Editing a minibinder against an AraC family regulator

The target is an AraC family transcriptional regulator from Apibacter adventoris, possibly a single domain of it.

Target sequence: MKLSVIREVRTNNFNDSEIINKIQTLWNDSMQDIQKLNYKGNIYGVYHKYESNYKGDYTVSIMIEDNKKGIELSLENYKIFNEEKTDKESVFLTWHKIWKLEEDGKLHRAYTYDFEKYDPSGRIEIYIKEK

Starting binder sequence: NSSFYDPELIQLMISFLMKEMEEIKGEKVPEMSDEEKEELIQEIAEEFKEEANIDDEDKNSFIRVLREIFFQ

Backbone model:
């Protein structure tokens, strides 16, 4: 799969006092750029460049499919989480489930590239890279 | 950009819950009474509403997911 970056930001869930502003600005500006491109495909919220695990610094990038300028992302060794209902509550609860599986030793995360895939119909899938 | 997916809000809710759970790690949420859990949920959600400048509908959505987590 070939993806190109629209915008990205580096943050930390626990230690960045600017995280709310960073995330709000990231999505707002990225969606404006995507609209200007007249892009109608899948949009990706990509978590990568992890310092460590979910407690460390990471980069979140908004990406789109781009066969010309995109970089290749292999889909090998991904666990895919999708919900029949694709509302914000379901997606949030899916992330909570992922953390519980990891804490319980039932999911072994690689912490390379993980992403949320937003398709044009409103379907949301979460891709977690396994070791 | 509050799309019908609302990915901005989802990510903010995730990061905020992670921070709150780290702050309360010294306490065992499963051992809290139902009243204590509900009070904590309301405090977390109100703080999120203030920091993220969201409306009551989005705050209530966060309350619902917090209940799913804390009463399981």
């Amino acid at each position: 799969m070939k993806l190109s970056v629209i915008r990205e930001v580096r943050t930390n869930n626990f230690n960045d006092s600017e995280i709310i502003n960073k995330i709000q600005t990231l999505w707002n500006d990225s969606m404006q750029d995507i609209q200007k491109l007249n892009y109608k495909g899948n949009i990706y919220g990509v978590y990568h460049k992890y310092e460590s695990n979910y407690k460390g610094d990471y980069t979140v990038s908004i990406m789109i499919e781009d066969n010309k300028k995109g970089i290749e992302l292999s889909l090998e060794n991904y666990k895919i989480f999708n919900e029949e209902k694709t509302d914000k509550e379901s997606v949030f609860l899916t992330w909570h489930k992922i953390w519980k599986l990891e804490e319980d030793g039932k999911l072994h995360r690689a912490y390379t590239y993980d992403f949320e895939k937003y398709d044009p119909s409103g379907r949301i899938e979460i891709y977690i890279k396994e070791k | 950009n509050s799309s019908f997916y609302d990915p901005e809000l989802i990510q903010l809710m995730i990061s905020f819950l992670m921070k709150e759970m780290e702050e309360i790690k010294g306490e065992k949420v499963p051992e809290m009474s139902d009243e204590e859990k509900e009070e904590l949920i309301q405090e977390i959600a109100e703080e999120f509403k203030e920091e993220a400048n969201i409306d009551d509908e989005d705050k209530n959505s966060f309350i619902r997911v917090l209940r799913e987590i804390f009463f399981q």

All structures and binding effects described here come from model predictions, and none is an experimental finding.

What happens when the starting binder, our first reference, takes Glu8 to Lys and Gln11 to Phe? Both sit in helix 1, Glu8 against target Gln24 and Trp27, and Gln11 against target Ile23 and Tyr47.

Prediction: The variant ranks worse. Lys8 adds a hydrogen bond to target Asn28, and Phe11 also reaches target Trp27, Val60 and Glu116, but the binder shifts. The ring may be too bulky here, though neither edit is tested alone.

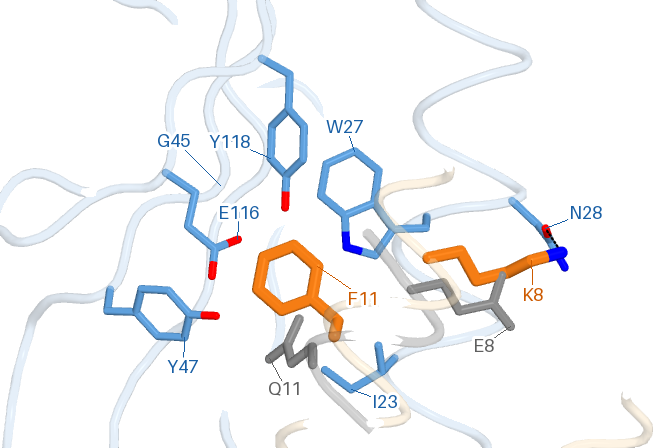
Gln11 to Phe and Glu8 to Lys near target Ile23, Trp27, Asn28 and Tyr47, with old side chains gray, new ones orange and target residues blue. In every panel, a dashed line is a polar contact in that particular model; the text goes by what most predictions agree on, which may be fewer bonds.

How does Leu9 to Tyr fare in helix 1, where the leucine rests on target Lys88?

Prediction: It ranks about level, and the reference stays. Tyr9 adds contact with target Phe92 while, in a shifted pose, binder Ile14 and Phe62 lose theirs. The gains and losses may cancel.

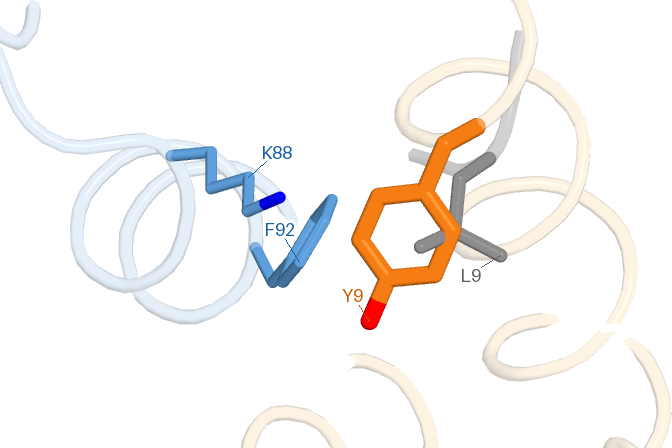
Leu9 to Tyr beside target Lys88 and Phe92.

What about Met18 to Arg? This helix 1 methionine lies against target Asn13, Phe14, Tyr54 and Trp99.

Prediction: The edit is computed to be favorable and enters the reference. Arg18 keeps the same partners, and its positive charge may suit the aromatic rings. The pose shifts, and binder Gln11 gains hydrogen bonds to target Tyr47 and Glu116, although these also appeared with Tyr9 without a benefit.

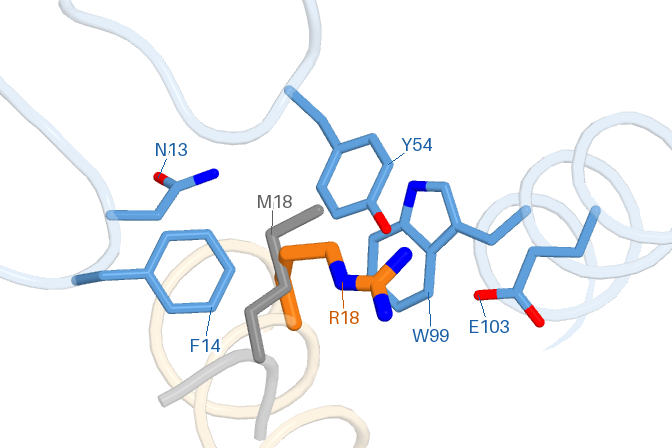
Met18 to Arg among target Asn13, Phe14, Tyr54 and Trp99.

In helix 4, Val65 touches target Glu89, Phe92 and Leu93. What does Val65 to Asn do?

Prediction: The variant is a far poorer predicted binder, with no reliable placement on the target. A polar amide is probably ill suited to this largely hydrophobic patch.

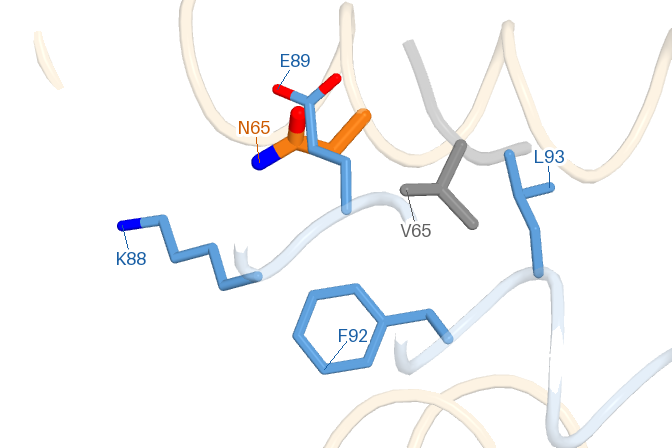
Val65 to Asn, overlaid on the earlier pose, near target Glu89, Phe92 and Leu93.

How do Leu17 to Gln and Glu68 to Asp work together? Leu17 in helix 1 meets target Trp99, and Glu68 in helix 4 meets target Leu93.

Prediction: The pair comes out far behind in the prediction. Both residues keep their partners, while binder Met21 loses target His96. Less hydrophobic surface against the tryptophan could matter, but the contacts hardly explain so large a drop.

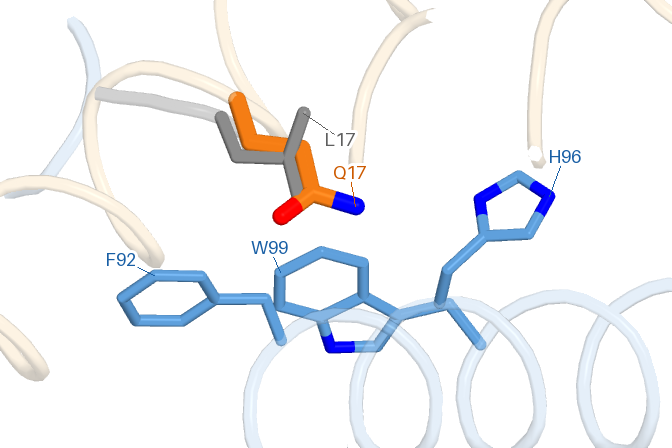
Leu17 to Gln near target Phe92, His96 and Trp99.

Ile69, in helix 4, leans on target His96. What follows from Ile69 to Asn?

Prediction: It ranks far worse, and the complex can no longer be modelled with confidence. As at position 65, this face of the helix seems to need nonpolar packing.

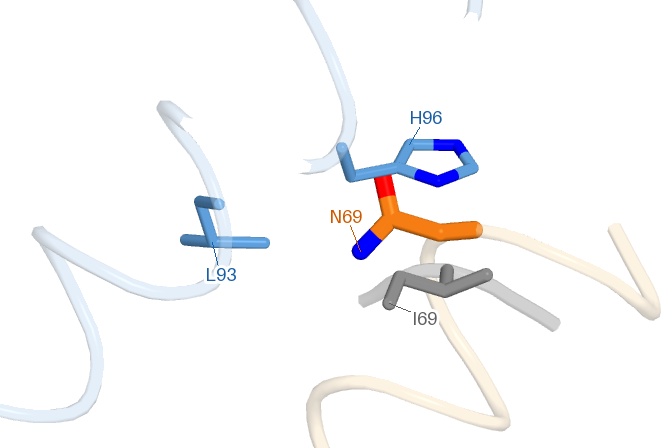
Ile69 to Asn beside target Leu93 and His96.

What is the effect of Arg18 to Ile with Ser61 to Asn? Arg18 lies among target Asn13, Phe14, Tyr54 and Trp99, while Ser61 in helix 4 hydrogen bonds to target Glu89.

Prediction: The variant underperforms in silico. Ile18 misses target Phe14, which both methionine and arginine reach, and Asn61 gives up the hydrogen bond. Either loss could be responsible.

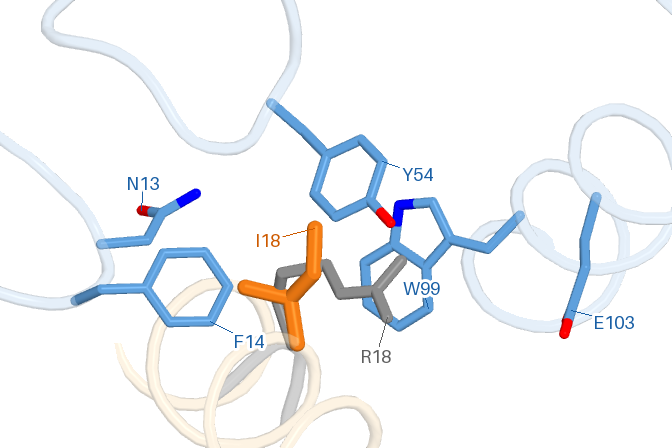
Arg18 to Ile near target Asn13, Phe14, Tyr54 and Trp99.

Where do Glu8 to Asp and Arg64 to Met lead? Glu8 touches target Gln24 and Trp27, and Arg64 in helix 4 forms a salt bridge with target Glu89.

Prediction: The ranking hardly moves, so the reference holds. Asp8 sits against target Ile23 and Trp27, and Met64 only grazes target Glu89. The salt bridge appears dispensable, at least in this combination.

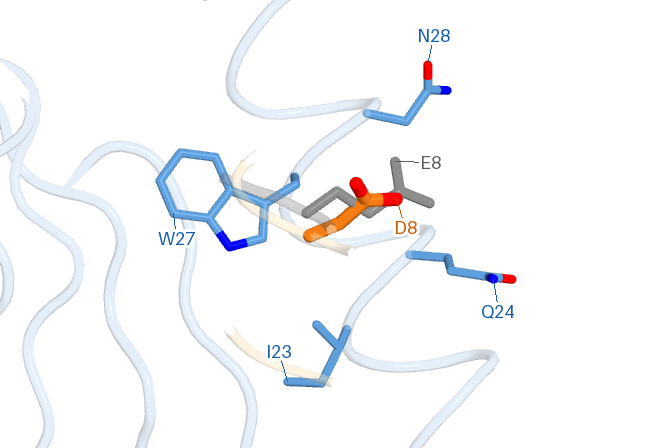
Glu8 to Asp near target Ile23, Gln24 and Trp27.

What comes of Pro7 to Gly and Ser15 to Ala, both in helix 1? Pro7 rests on target Trp27 and Tyr118, while Ser15 only brushes target Asn13, Ile19 and Ile23.

Prediction: The pair outperforms the reference in silico and replaces it. Gly7 makes little contact, but Ala15 settles against target Ile19, and binder Phe4 gains target Met31 and Ile43. Alanine favors helices and suits a nonpolar neighbor, though the credit cannot be divided between the edits.

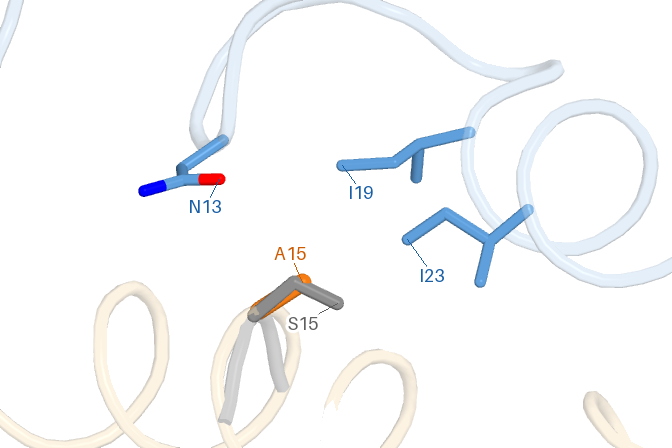
Ser15 to Ala beside target Asn13, Ile19 and Ile23.

Neither Tyr5, in the N-terminal loop, nor Phe71, in helix 4, now has a steady target contact. How do Tyr5 to Thr and Phe71 to Asn fare?

Prediction: The effect is computed to be roughly neutral, and neither is kept. The new residues also stay clear of the target, suggesting that both rings contribute little to the interface.

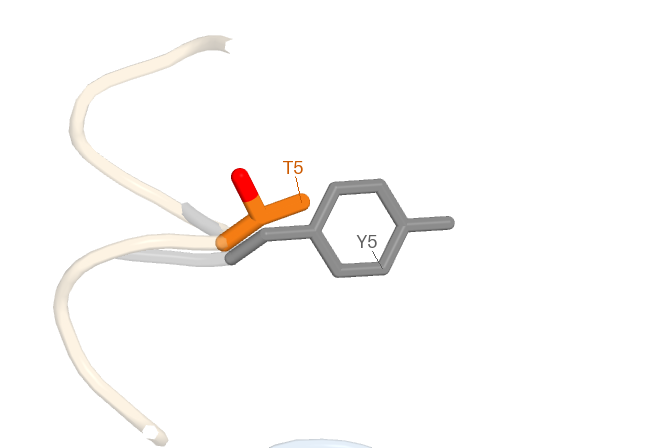
Tyr5 to Thr, with no target residue close enough to draw.

What happens with Leu9 to Phe and Leu17 to Tyr? These helix 1 leucines touch target Lys88 and Trp99, respectively.

Prediction: The variant is a far better predicted binder and becomes the reference. Phe9 stays on target Lys88, while Tyr17 spans target Phe92, His96 and Trp99 and hydrogen bonds to the histidine. A ring with a hydroxyl plausibly suits this aromatic cluster. That makes Tyr17 the likelier contributor, although it is not tested alone.

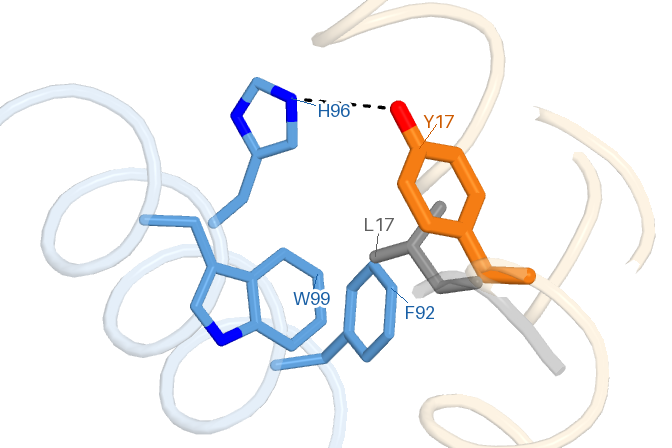
Leu17 to Tyr against target Phe92, His96 and Trp99.

How about Phe9 to Asp with Glu51 to Asn? Phe9 lies on target Lys88, and Glu51 in helix 3 just grazes target Ile20.

Prediction: This pair comes out behind in the prediction. Asp9 forms a salt bridge with the lysine, and Asn51 moves against the isoleucine. Charge pairing may not replace a larger side chain covering the lysine's hydrocarbon stem, but the second edit clouds the comparison.

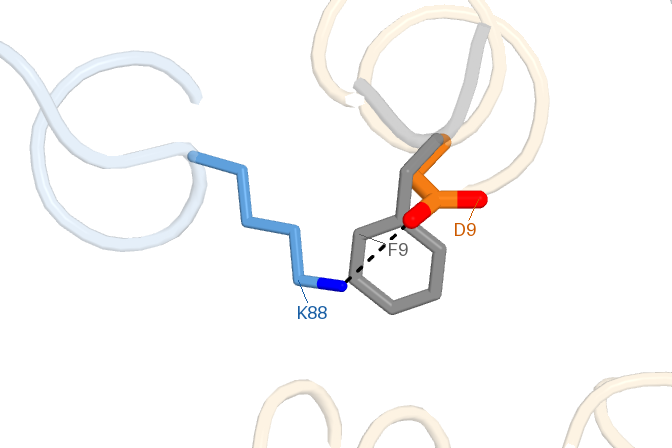
Phe9 to Asp beside target Lys88.

In this reference, Tyr5 touches target Met31, while Asp34 in helix 3 has no steady target partner. What do Tyr5 to Thr and Asp34 to Ser change?

Prediction: The variant ranks much the same and is set aside. Thr5 scarcely reaches the methionine and Ser34 stays off the target, so the loop contact seems to be worth little.

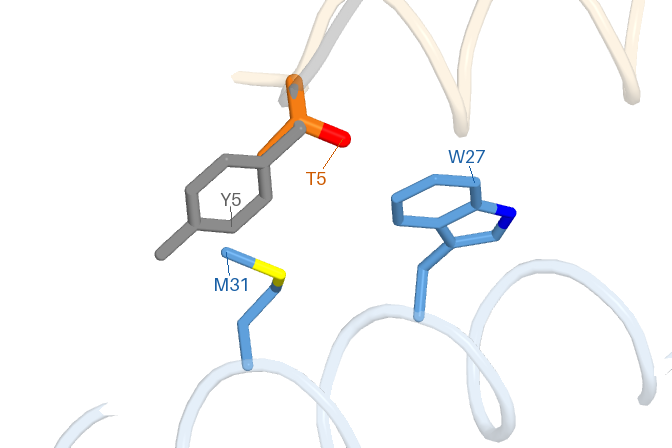
Tyr5 to Thr near target Trp27 and Met31.

And Tyr5 to Thr with Asn1 to Ser? Tyr5 again starts on target Met31, and Asn1, at the loop's tip, has no lasting contact.

Prediction: It performs on a par with the reference in silico, which stays. Neither new residue holds on to the target, again suggesting a permissive loop.

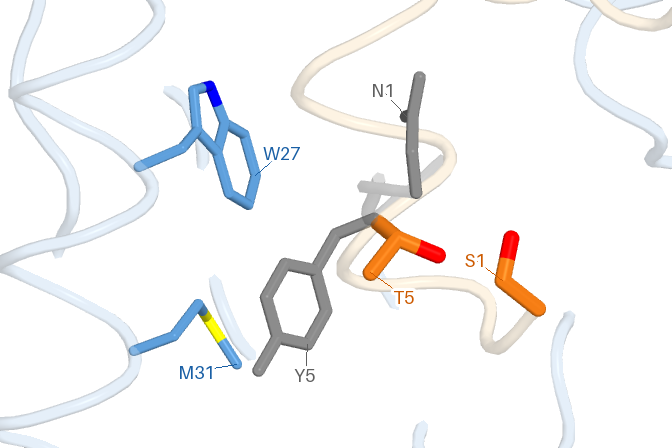
Tyr5 to Thr and Asn1 to Ser, with target Trp27 and Met31.

What do Phe9 to Tyr and Ile10 to Met do in helix 1? Both original residues touch target Lys88, and Ile10 also meets target Val91.

Prediction: The combination is computed to be strongly unfavorable. Tyr9 keeps its contact, while Met10 leaves the lysine and extends past target Val91 to Trp95 and Glu116. Since tyrosine was tolerated at position 9 earlier, methionine is the likelier cause.

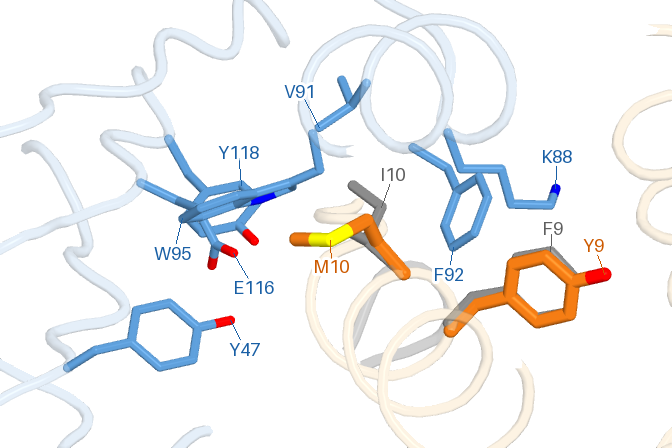
Ile10 to Met and Phe9 to Tyr near target Lys88, Val91, Trp95 and Glu116.

How does Ile10 to Met fare alongside Glu8 to Gln? Ile10 starts on target Lys88 and Val91, and Glu8 on target Gln24 and Trp27.

Prediction: The variant ranks far worse, even though Gln8 adds hydrogen bonds to target Asn28 and the backbone of target Gln24. Met10 again leaves the lysine and reaches target Trp95 and Glu116. Two large drops sharing this edit suggest that compact, branched isoleucine fits better than a long, flexible chain.

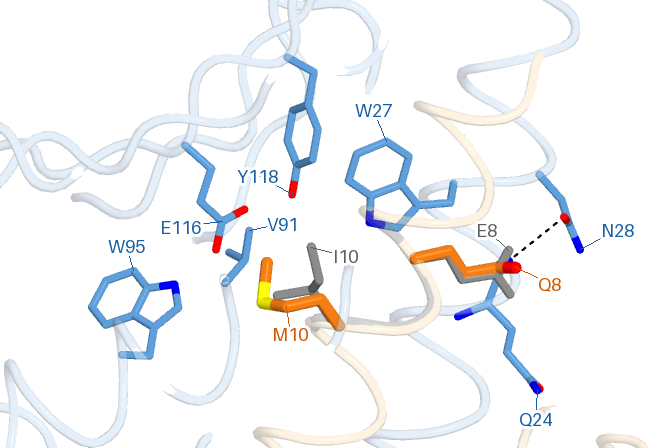
Ile10 to Met and Glu8 to Gln near target Gln24, Asn28, Val91 and Trp95.

What about Tyr5 to Lys and Ala52 to Val? Tyr5 touches target Met31, and the backbone of Ala52 in helix 3 hydrogen bonds to target Gln24.

Prediction: The pair comes out even in the prediction and is not adopted. Lys5 loses the methionine, while Val52 keeps the hydrogen bond and adds contact with target Ile20. A backbone interaction can plausibly survive a modest side chain change.

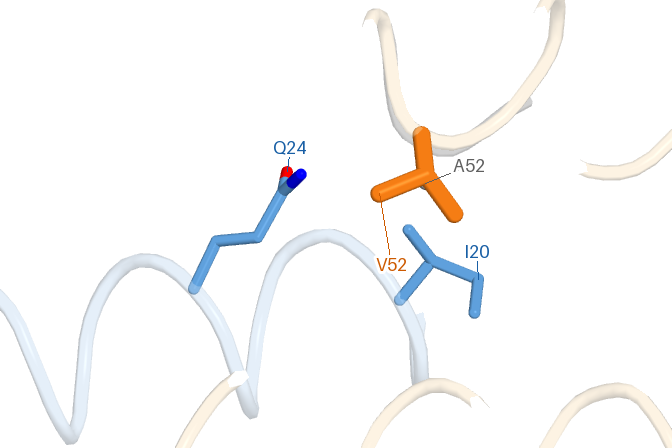
Ala52 to Val beside target Ile20 and Gln24.

Where do Glu8 to Leu and Leu12 to Arg leave the design? In helix 1, Glu8 meets target Gln24 and Trp27, and Leu12 meets target Ile20, Ile23 and Gln24.

Prediction: It is neither a better nor a poorer predicted binder, so the reference stands. Leu8 adds target Ile23, and Arg12 keeps both isoleucines but loses the glutamine. Arginine's long stem may stand in for leucine, or the edits may offset each other.

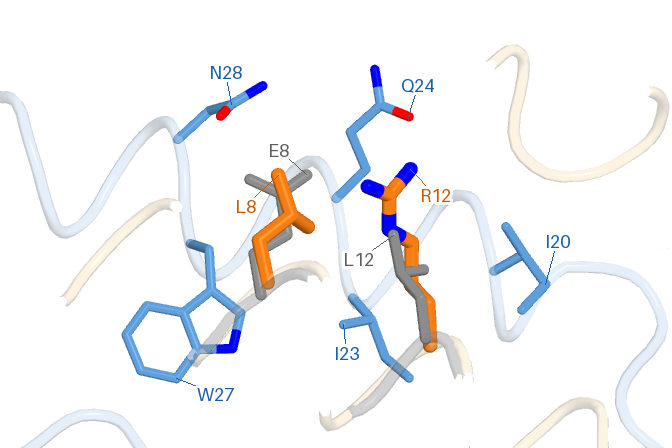
Glu8 to Leu and Leu12 to Arg near target Ile20, Ile23, Gln24 and Trp27.

What follows from Gln11 to His with Glu51 to Met? Gln11 now touches target Ile23 and hydrogen bonds to target Trp27, Tyr47 and Glu116, while Glu51 only skims target Ile20.

Prediction: The variant underperforms badly in silico, and no dependable pose emerges. A rigid ring probably cannot reproduce glutamine's hydrogen bonds, which fits the earlier drop with Phe11, though neither ring is tested alone.

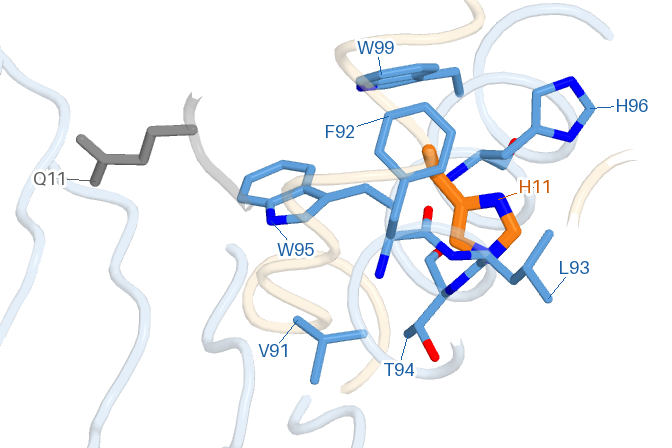
Gln11 to His, overlaid on the earlier pose, with target Phe92, Trp95, His96 and Trp99.

The best design overall carries Pro7 to Gly, Leu9 to Phe, Ser15 to Ala, Leu17 to Tyr and Met18 to Arg. It ranks far better than the start, with a confidently predicted interface.

Final binder sequence: NSSFYDGEFIQLMIAFYRKEMEEIKGEKVPEMSDEEKEELIQEIAEEFKEEANIDDEDKNSFIRVLREIFFQ

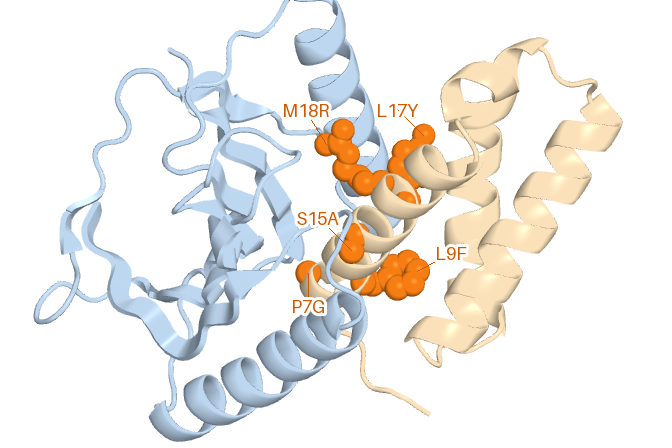
The final complex, with the target pale blue, the binder pale orange and side chains that differ from the start as orange spheres.

The predictions favor a binder that meets this target mainly through helices 1 and 4. In helix 1, they favor isoleucine at position 10 against target Lys88 and Val91, and glutamine at 11 to hydrogen bond with target Trp27, Tyr47 and Glu116. Tyrosine at 17 suits target Phe92, His96 and Trp99, and arginine at 18 suits target Phe14, Tyr54 and Trp99. The best design also has a large hydrophobic residue at 9 and alanine at 15, with the unedited Met13 and Ile14 against target Phe92. In helix 4, positions 65 and 69 call for hydrophobic side chains facing target Phe92, Leu93 and His96.

The N-terminal loop and position 8 look comparatively tolerant. The clearest thing to avoid is asparagine at 65 or 69. On evidence from paired edits, the predictions also disfavor methionine at 10 and rings at 11, and less certainly aspartate at 9, glutamine at 17 and isoleucine at 18.